# Designing a minibinder for F0F1 ATP synthase subunit epsilon

The target is F0F1 ATP synthase subunit epsilon: MRLELVTPREIRVDRPVTRIVAEGTEGTFCLLPRHVDYVARLVPGIVVYDCADGPTLYAGTTSGTLVKQGDEVLVSTRHAVLGDDLEHVQRRVAETFHALEESERAERATLARLEAEFIRRLQGLDEATP

The starting binder is: SNDDEEAIARAKKSFRTILRALRMAVRVAKKILKEKGISKGLRRGTKVAKQAAKEDYPVYLEEYLALQ

Modelled complex:
């Protein structure tokens, strides 16, 4: 199973994993390689992942989307902080999210303008995959 | 500068991956709905894909375009 965790600026994680634990809107869930295809909305929190060749690592994220199709797991989020110590990542998340809440208030007016563009692109994809 | 060019290259690769994630979320949600019929769990997957398209990806696109 491969985890890719991406932000608009860069790919933050791209490696083989054996287990993912994440916090969704419906509660905490665990993904193993044989888990069925899955789509979940993530709340701000911690993504825990066991690397195939190594340690358990932590990604603190803002809200996002997780999708699993076969062995491929993609997590998209606006902001992420990575670490190998849970308490350190939790602290970084608290610090980073406070600053980002202030910034996000200024950006809300722009979302309505861009929404139409994304809907048109998705409608084009739906037409290509009947 | 080289730093700016590298940041743009990383953002392009990442944004292509974000678009792939959106397409995959829509595909998975539709596949589950077709195979299992309408259920509470399957309606949740469709809602997640719509939320990503309407609320998240406009913000991601704006951040990507700001680097160009």
């Amino acid at each position: 199973m491969r985890l890719e965790l991406v932000t608009p600026r860069e790919i933050r994680v791209d490696r083989p994993v054996t287990r993912i634990v994440a916090e969704g809107t419906e509660g905490t869930f665990c993904l193993l390689p044989r888990h069925v295809d899955y789509v979940a909305r993530l709340v701000p929190g911690i993504v825990v992942y066991d690397c195939a060749d190594g340690p358990t690592l932590y990604a603190g994220t803002t809200s996002g989307t997780l999708v699993k199709q076969g062995d491929e797991v993609l997590v998209s989020t606006r902001h992420a902080v990575l670490g190998d110590d849970l308490e350190h990542v939790q602290r970084r998340v608290a610090e980073t999210f406070h600053a980002l809440e202030e910034s996000e208030r200024a950006e809300r007016a722009t979302l309505a303008r861009l929404e139409a563009e994304f809907i048109r692109r998705l409608q084009g994809l739906d037409e290509a995959t009947p | 500068s080289n730093d700016d060019e590298e940041a743009i290259a990383r953002a392009k690769k990442s944004f292509r991956t974000i678009l792939r994630a959106l397409r995959m979320a829509v595909r998975v949600a539709k596949k589950i709905l077709k195979e299992k019929g309408i259920s509470k769990g399957l309606r949740r997957g469709t809602k997640v894909a719509k939320q990503a398209a309407k609320e998240d990806y406009p913000v991601y696109l704006e951040e990507y375009l700001a680097l160009q």

None of these binders has been made or tested, so all structures and outcomes are predictions.

## Lys34→Val/Tyr57→Met/Tyr60→Met

Q: How does the starting binder fare with Lys34→Val/Tyr57→Met/Tyr60→Met?

A: It ranks far lower, with no reliable placement on the target. Originally, binder Tyr60 touches target Pro8, Ser76, Thr77 and Arg78 and hydrogen-bonds to the Thr77 backbone. Binder Tyr57 meets target Phe118, while Lys34 has no steady partner. Methionine lacks tyrosine's ring and hydroxyl, a plausible cost, though no substitution is isolated.

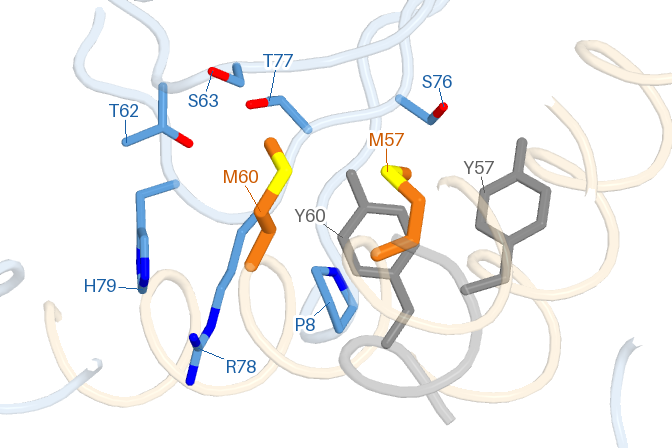
Tyr60→Met/Tyr57→Met overlaid on the earlier pose, with old side chains gray, new ones orange, and target residues including Pro8, Thr77 and Arg78 blue. In every panel, a dashed line is a polar contact in that particular model; the discussion ignores those that don't recur across predictions.

## Arg10→Asn/Ala29→Phe/Glu62→Val

Q: What does Arg10→Asn/Ala29→Phe/Glu62→Val do to the starting binder, still the current lead?

A: The design comes out behind in the prediction, and its pose is uncertain. Neutral asparagine cannot keep binder Arg10's salt bridge to target Glu10. The binder's Ala29 and Glu62 make little or no target contact, but replacing them could also matter.

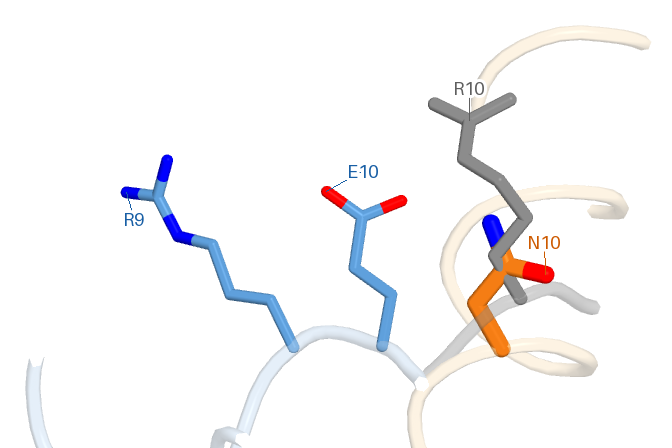
Arg10→Asn beside target Arg9 and Glu10.

## Met24→Asn

Q: What follows from Met24→Asn in the binder?

A: Binding becomes far less likely, by the model, and no dependable pose emerges. Methionine lies across target Val67, Gln69, Glu72 and Leu74. Short, polar asparagine probably cannot cover this partly hydrophobic strand surface.

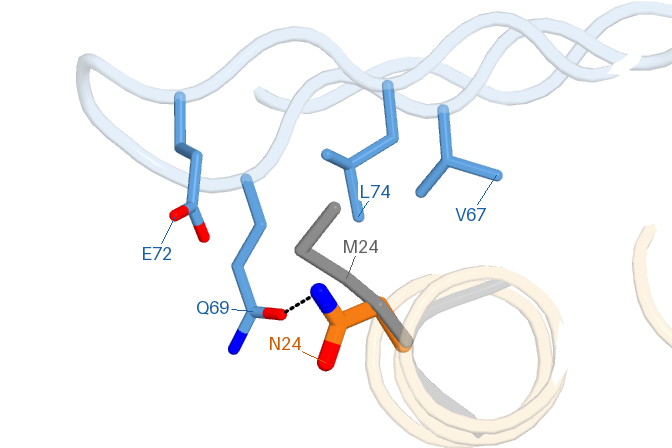
Met24→Asn with target Val67, Gln69, Glu72 and Leu74.

## Lys13→Ala/Ala21→Leu/Lys30→Arg

Q: Where does a binder with Lys13→Ala/Ala21→Leu/Lys30→Arg rank?

A: About level with the current lead, which stays. Binder Ala21 touches only target Leu74, whereas leucine also reaches Thr65, Val67, Val75 and Ser76. However, Ala13 only grazes target Ile11, Arg30 finds no lasting partner, and binder Ile18 loses target Val6 and Pro8. Gains and losses may cancel.

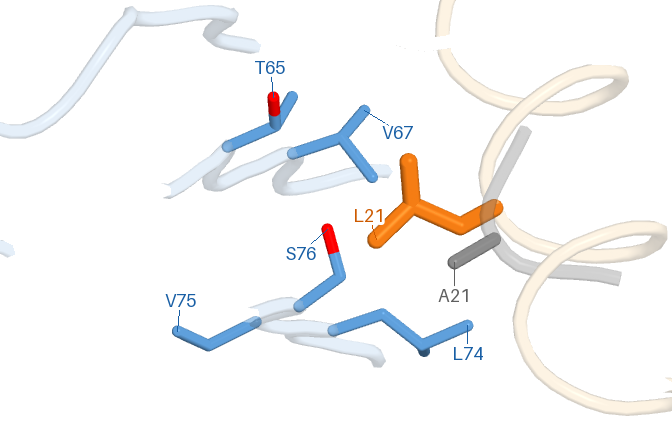
Ala21→Leu among target Thr65, Val67, Leu74, Val75 and Ser76.

## Ser14→Ile/Ala52→Gln/Pro58→Gln

Q: How does the binder respond to Ser14→Ile/Ala52→Gln/Pro58→Gln?

A: The modelled interface deteriorates sharply, leaving the pose unresolved. Binder Ser14 hydrogen-bonds to the backbone of target Thr7 and Glu10, where isoleucine may be too bulky. The glutamines could also contribute, since Ala52 brushes target Thr65 and Pro58 rests on target Phe118.

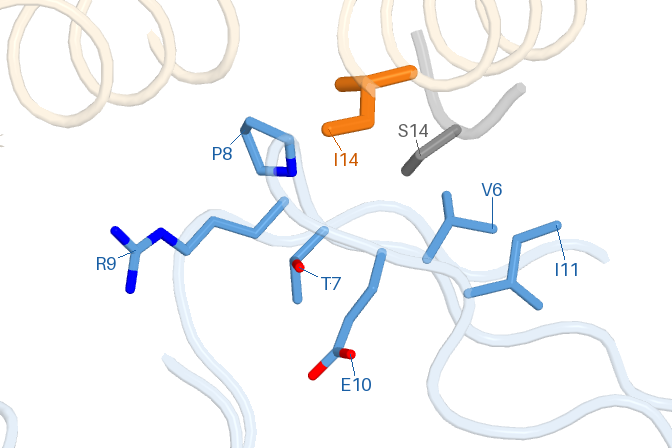
Ser14→Ile beside the target segment from Val6 to Ile11.

## Ala11→Leu

Q: What is the effect of Ala11→Leu on the binder?

A: It ranks far lower and cannot be placed reliably. Ala11 nestles against target Arg9, and their backbones share a hydrogen bond. So close an approach probably leaves no room for leucine.

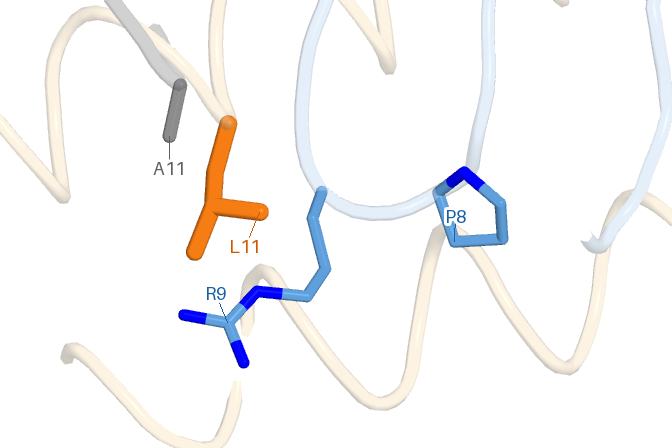
Ala11→Leu next to target Pro8 and Arg9.

## Ile18→Leu

Q: How does a binder carrying Ile18→Leu compare?

A: It ranks lower. Isoleucine contacts target Val6 and Pro8, whereas leucine merely skims Ser76. Binder Tyr60 also loses packing against target Ser76 and Thr77, and new salt bridges elsewhere do not compensate. Because the two side chains are isomers, shape seems to matter here.

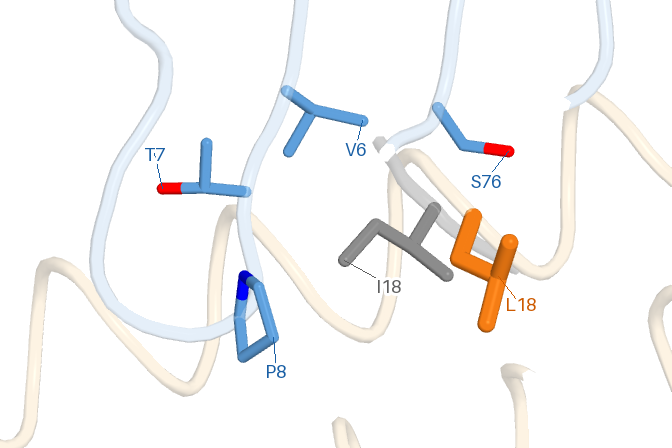
Ile18→Leu with target Val6, Thr7, Pro8 and Ser76.

## Ser14→Gly/Val48→Ala/Leu61→Ala

Q: What happens to the binder with Ser14→Gly/Val48→Ala/Leu61→Ala?

A: It falls far behind in the prediction, without a trustworthy pose. All three substitutions trim contacting side chains: Ser14 meets target Glu10, Val48 meets target Val39, Ala40 and Arg41, and Leu61 meets target Phe118. Glycine may also loosen the helix, but these effects cannot be separated.

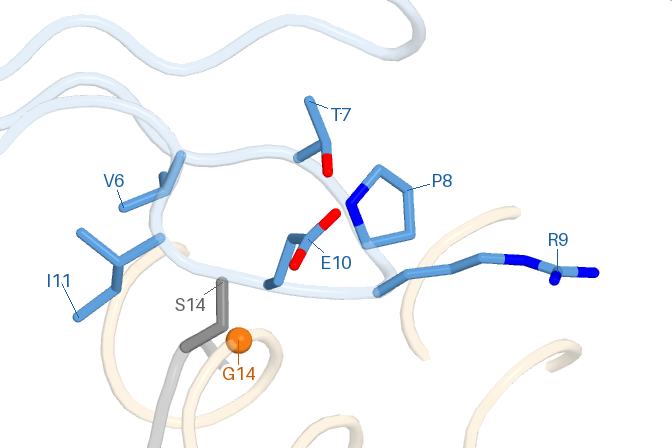
Ser14→Gly near target Thr7, Pro8, Arg9 and Glu10.

## Met24→Asn/Lys34→Val/Val59→Glu

Q: What does the model make of a binder with Met24→Asn/Lys34→Val/Val59→Glu?

A: It ranks the design far lower and cannot settle its placement. Met24→Asn is already costly alone, and its companions do not rescue it. Glutamate also adds charge where binder Val59 touches target Arg78 and Leu111.

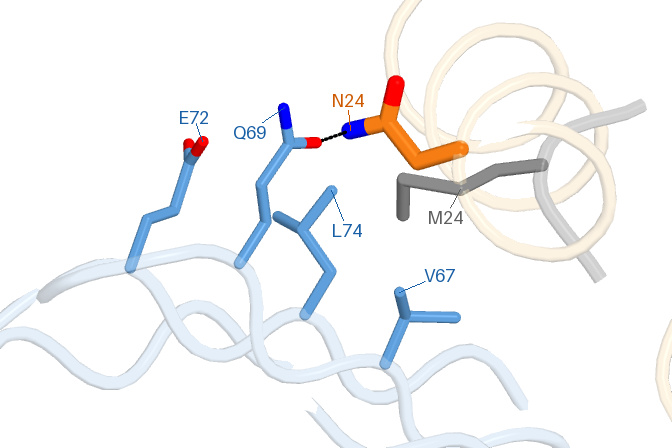
Met24→Asn facing target Val67, Gln69, Glu72 and Leu74.

## Lys54→Asn/Tyr60→Trp/Leu61→Ile

Q: Where does Lys54→Asn/Tyr60→Trp/Leu61→Ile leave the binder?

A: Behind in the prediction, with an uncertain pose. Tryptophan keeps an aromatic ring but is larger and has no hydroxyl, so it may not reproduce binder Tyr60's fit against target Pro8 and Thr77. Binder Lys54's contacts with target Glu115 and Ile119, or Leu61's with target Phe118, could suffer too.

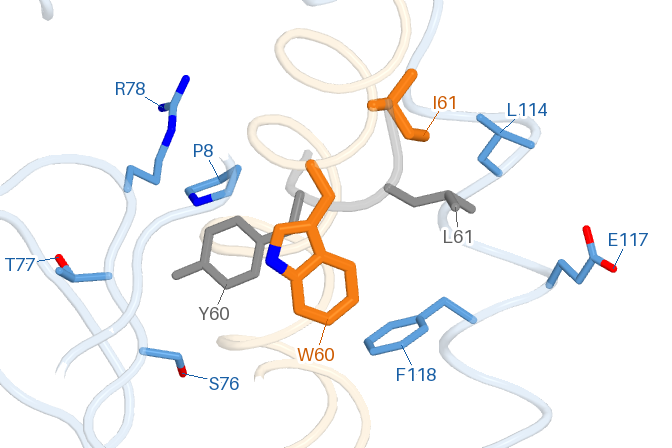
Tyr60→Trp/Leu61→Ile with target Pro8, Thr77, Arg78 and Phe118.

## Ser14→Val

Q: How does the binder fare with Ser14→Val alone?

A: It is far less likely to bind, by the model, and its pose is doubtful. Valine removes the serine hydroxyl near target Thr7 and Glu10. Like isoleucine, it also branches close to the backbone, so crowding is a plausible cause.

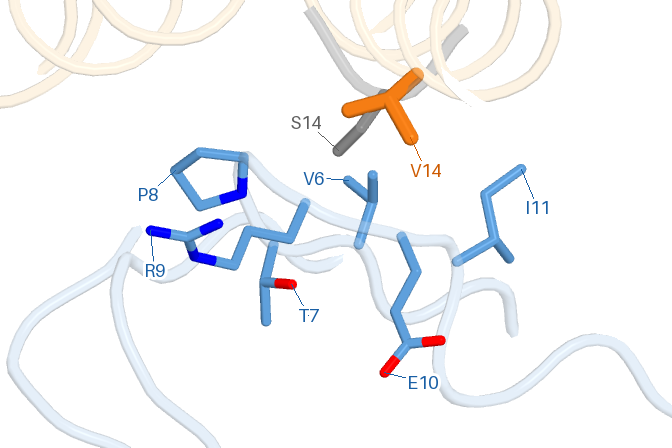
Ser14→Val beside target Thr7, Pro8, Arg9 and Glu10.

## Phe15→Leu

Q: What comes of Phe15→Leu in the binder?

A: The design ranks far higher and becomes the current lead. Phenylalanine has no consistent target partner, whereas leucine rests against target Pro8. Binder Ile18 gains target Thr7 and Ser76, and binder Leu22 gains target Thr65, although binder Arg10 loses its salt bridge to target Glu10. The smaller hydrophobic side chain may let the first helix settle more snugly.

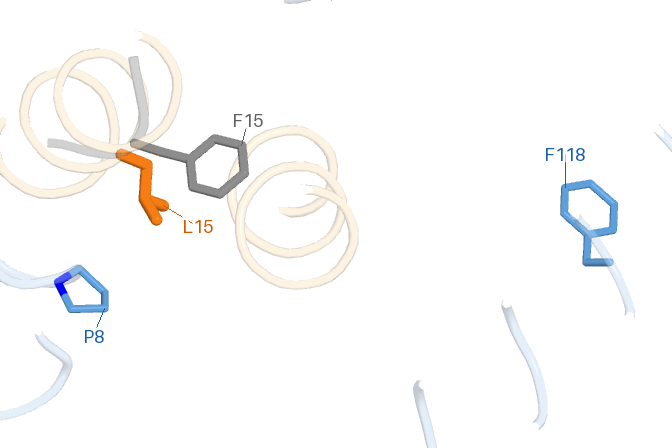
Phe15→Leu with target Pro8 and Phe118.

## Ala7→Glu/Ser14→Ala/Lys31→Arg

Q: With Leu15 carried forward, what does Ala7→Glu/Ser14→Ala/Lys31→Arg do?

A: The ranking hardly moves, and the current lead stays. Binder Glu7 forms a salt bridge with target Arg9, which alanine only brushes, and Arg31 keeps lysine's bridge to target Asp37. Ala14 gives up serine's hydrogen bonds but still touches target Glu10, suggesting those bonds are dispensable.

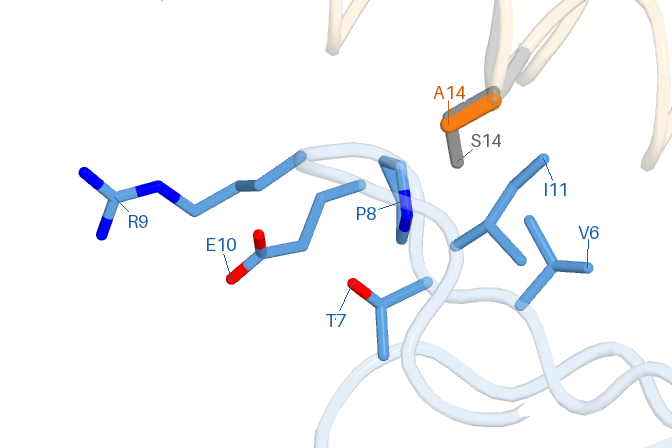
Ser14→Ala alongside target Val6 through Ile11.

## Thr17→Val

Q: How does Thr17→Val affect the binder?

A: The prediction is essentially unchanged, and the substitution is not kept. Both side chains contact target Val6. They are similar in shape, so trading a hydroxyl for a methyl apparently matters little here.

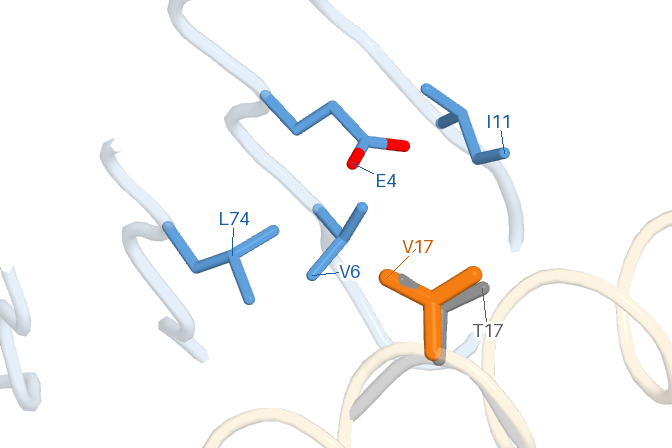
Thr17→Val among target Glu4, Val6, Ile11 and Leu74.

## Ser14→Ala/Thr17→Val/Val48→Thr

Q: What is the result of Ser14→Ala/Thr17→Val/Val48→Thr?

A: The modelled interface improves greatly, making this the current lead. Binder Ala14 and Val17 keep their packing against target Glu10 and Val6, respectively. Of valine's target partners Val39, Ala40 and Arg41, Thr48 retains only Arg41, but nearby binder Leu42 and Thr46 now reach target Tyr38 and Val39.

Since the first two substitutions appear in designs that rank level, the more polar Thr48 may be helping by reseating the second helix. It is not tried alone, however, so the credit belongs to the combination.

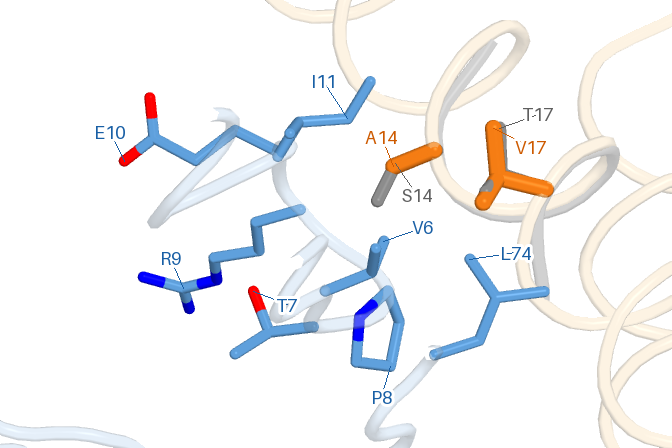
Ser14→Ala/Thr17→Val with target Val6, Glu10, Ile11 and Leu74.

## Leu15→Tyr/Arg44→Gly/Val59→Thr

Q: With those three substitutions also kept, how does Leu15→Tyr/Arg44→Gly/Val59→Thr compare?

A: It comes out far behind in the prediction. Binder Tyr15 loses leucine's contact with target Pro8, Gly44 loses arginine's salt bridge to target Glu26, and Thr59 loses a faint touch on target Arg78. Binder Ile18 also parts from target Thr7 and Pro8. Like phenylalanine, tyrosine may be too large at position 15, though its effect is not isolated.

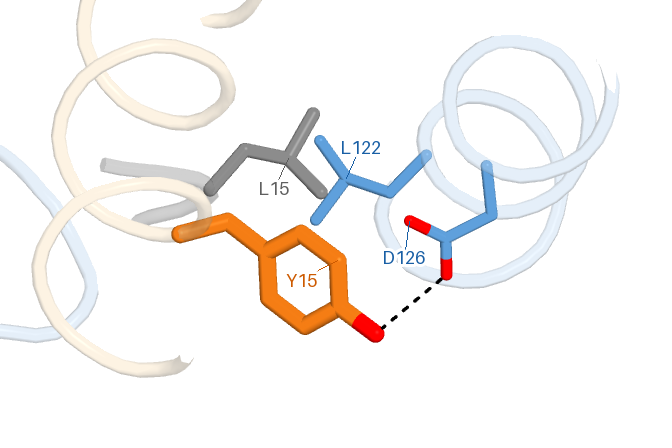
Leu15→Tyr with target Leu122 and Asp126, the old binder overlaid on the new pose.

## Arg44→Trp

Q: Where does Arg44→Trp put the binder?

A: Far lower in the ranking. Tryptophan touches and hydrogen-bonds to target Glu26 but cannot form arginine's salt bridge. Despite some new packing nearby, binder Ile32 and Leu42 lose target Tyr38, and binder Thr46 loses target Val39. Positive charge probably suits this acidic loop residue better than a bulky ring.

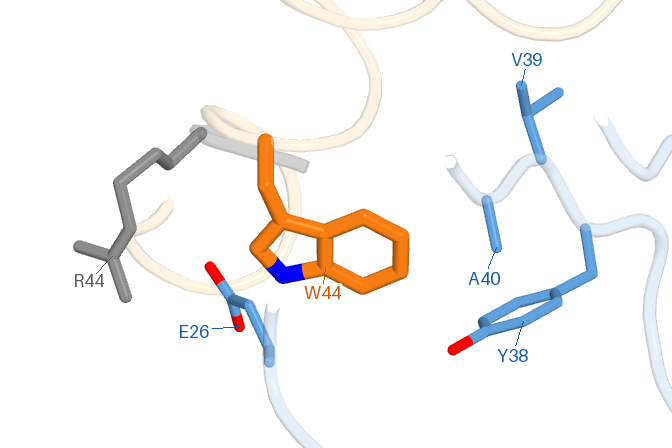
Arg44→Trp near target Glu26, Tyr38 and Val39, the old binder overlaid on the new pose.

## Ala25→Tyr

Q: How does the binder respond to Ala25→Tyr?

A: Its modelled interface deteriorates badly. Alanine meets only target Val67, while tyrosine also reaches Val39, Thr65 and Leu66. Yet the pose shifts: binder Leu15 loses target Pro8, and binder Ile18 loses target Thr7 and Ser76. The ring seems to gain local contacts by wedging the helix out of place.

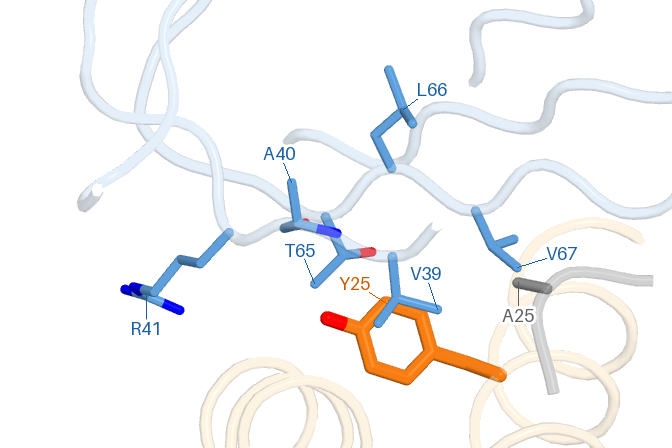
Ala25→Tyr against target Val39, Thr65, Leu66 and Val67.

## What this target wants from a binder

The best design carries Ser14→Ala/Phe15→Leu/Thr17→Val/Val48→Thr and ranks far higher than the start, with a confidently predicted interface.

Its sequence is: SNDDEEAIARAKKALRVILRALRMAVRVAKKILKEKGISKGLRRGTKTAKQAAKEDYPVYLEEYLALQ

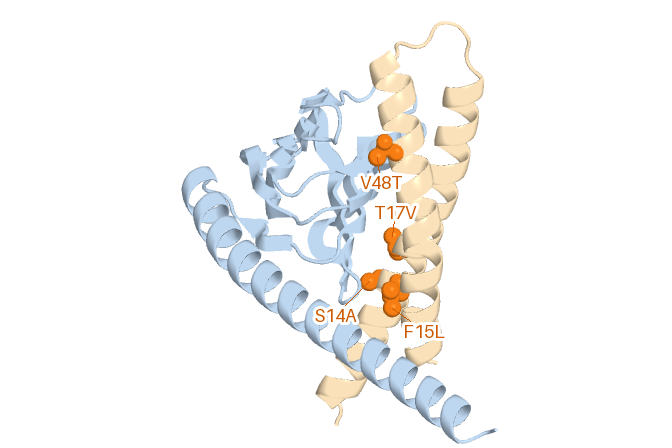
The final complex, with the target pale blue, the binder pale orange and the substituted side chains as orange spheres.

The predictions favor a first helix with a closely fitted hydrophobic face. Binder Leu15, Val17 and Ile18 cover the target's Val6 to Pro8 stretch, while binder Met24 and Val28 lie around target Val67. Small side chains suit binder positions 11, 14 and 25. At the edges, binder Arg20 pairs with target Glu4 and Glu72, and binder Lys31 with target Asp37.

On the second helix, the favored design sets Leu42, Thr46, Thr48 and Ala49 along the target's Tyr38 to Arg41 strand, and Tyr60 against target Pro8 and Arg78. Binder Arg44, Asp56 and Glu63 complement the charges of target Glu26, Arg41 and Arg78, respectively.

In the binder, the predictions disfavor bulk at positions 11 and 25, branching at 14, aromatic rings at 15, leucine at 18, a short polar residue at 24 and loss of the positive charge at 44.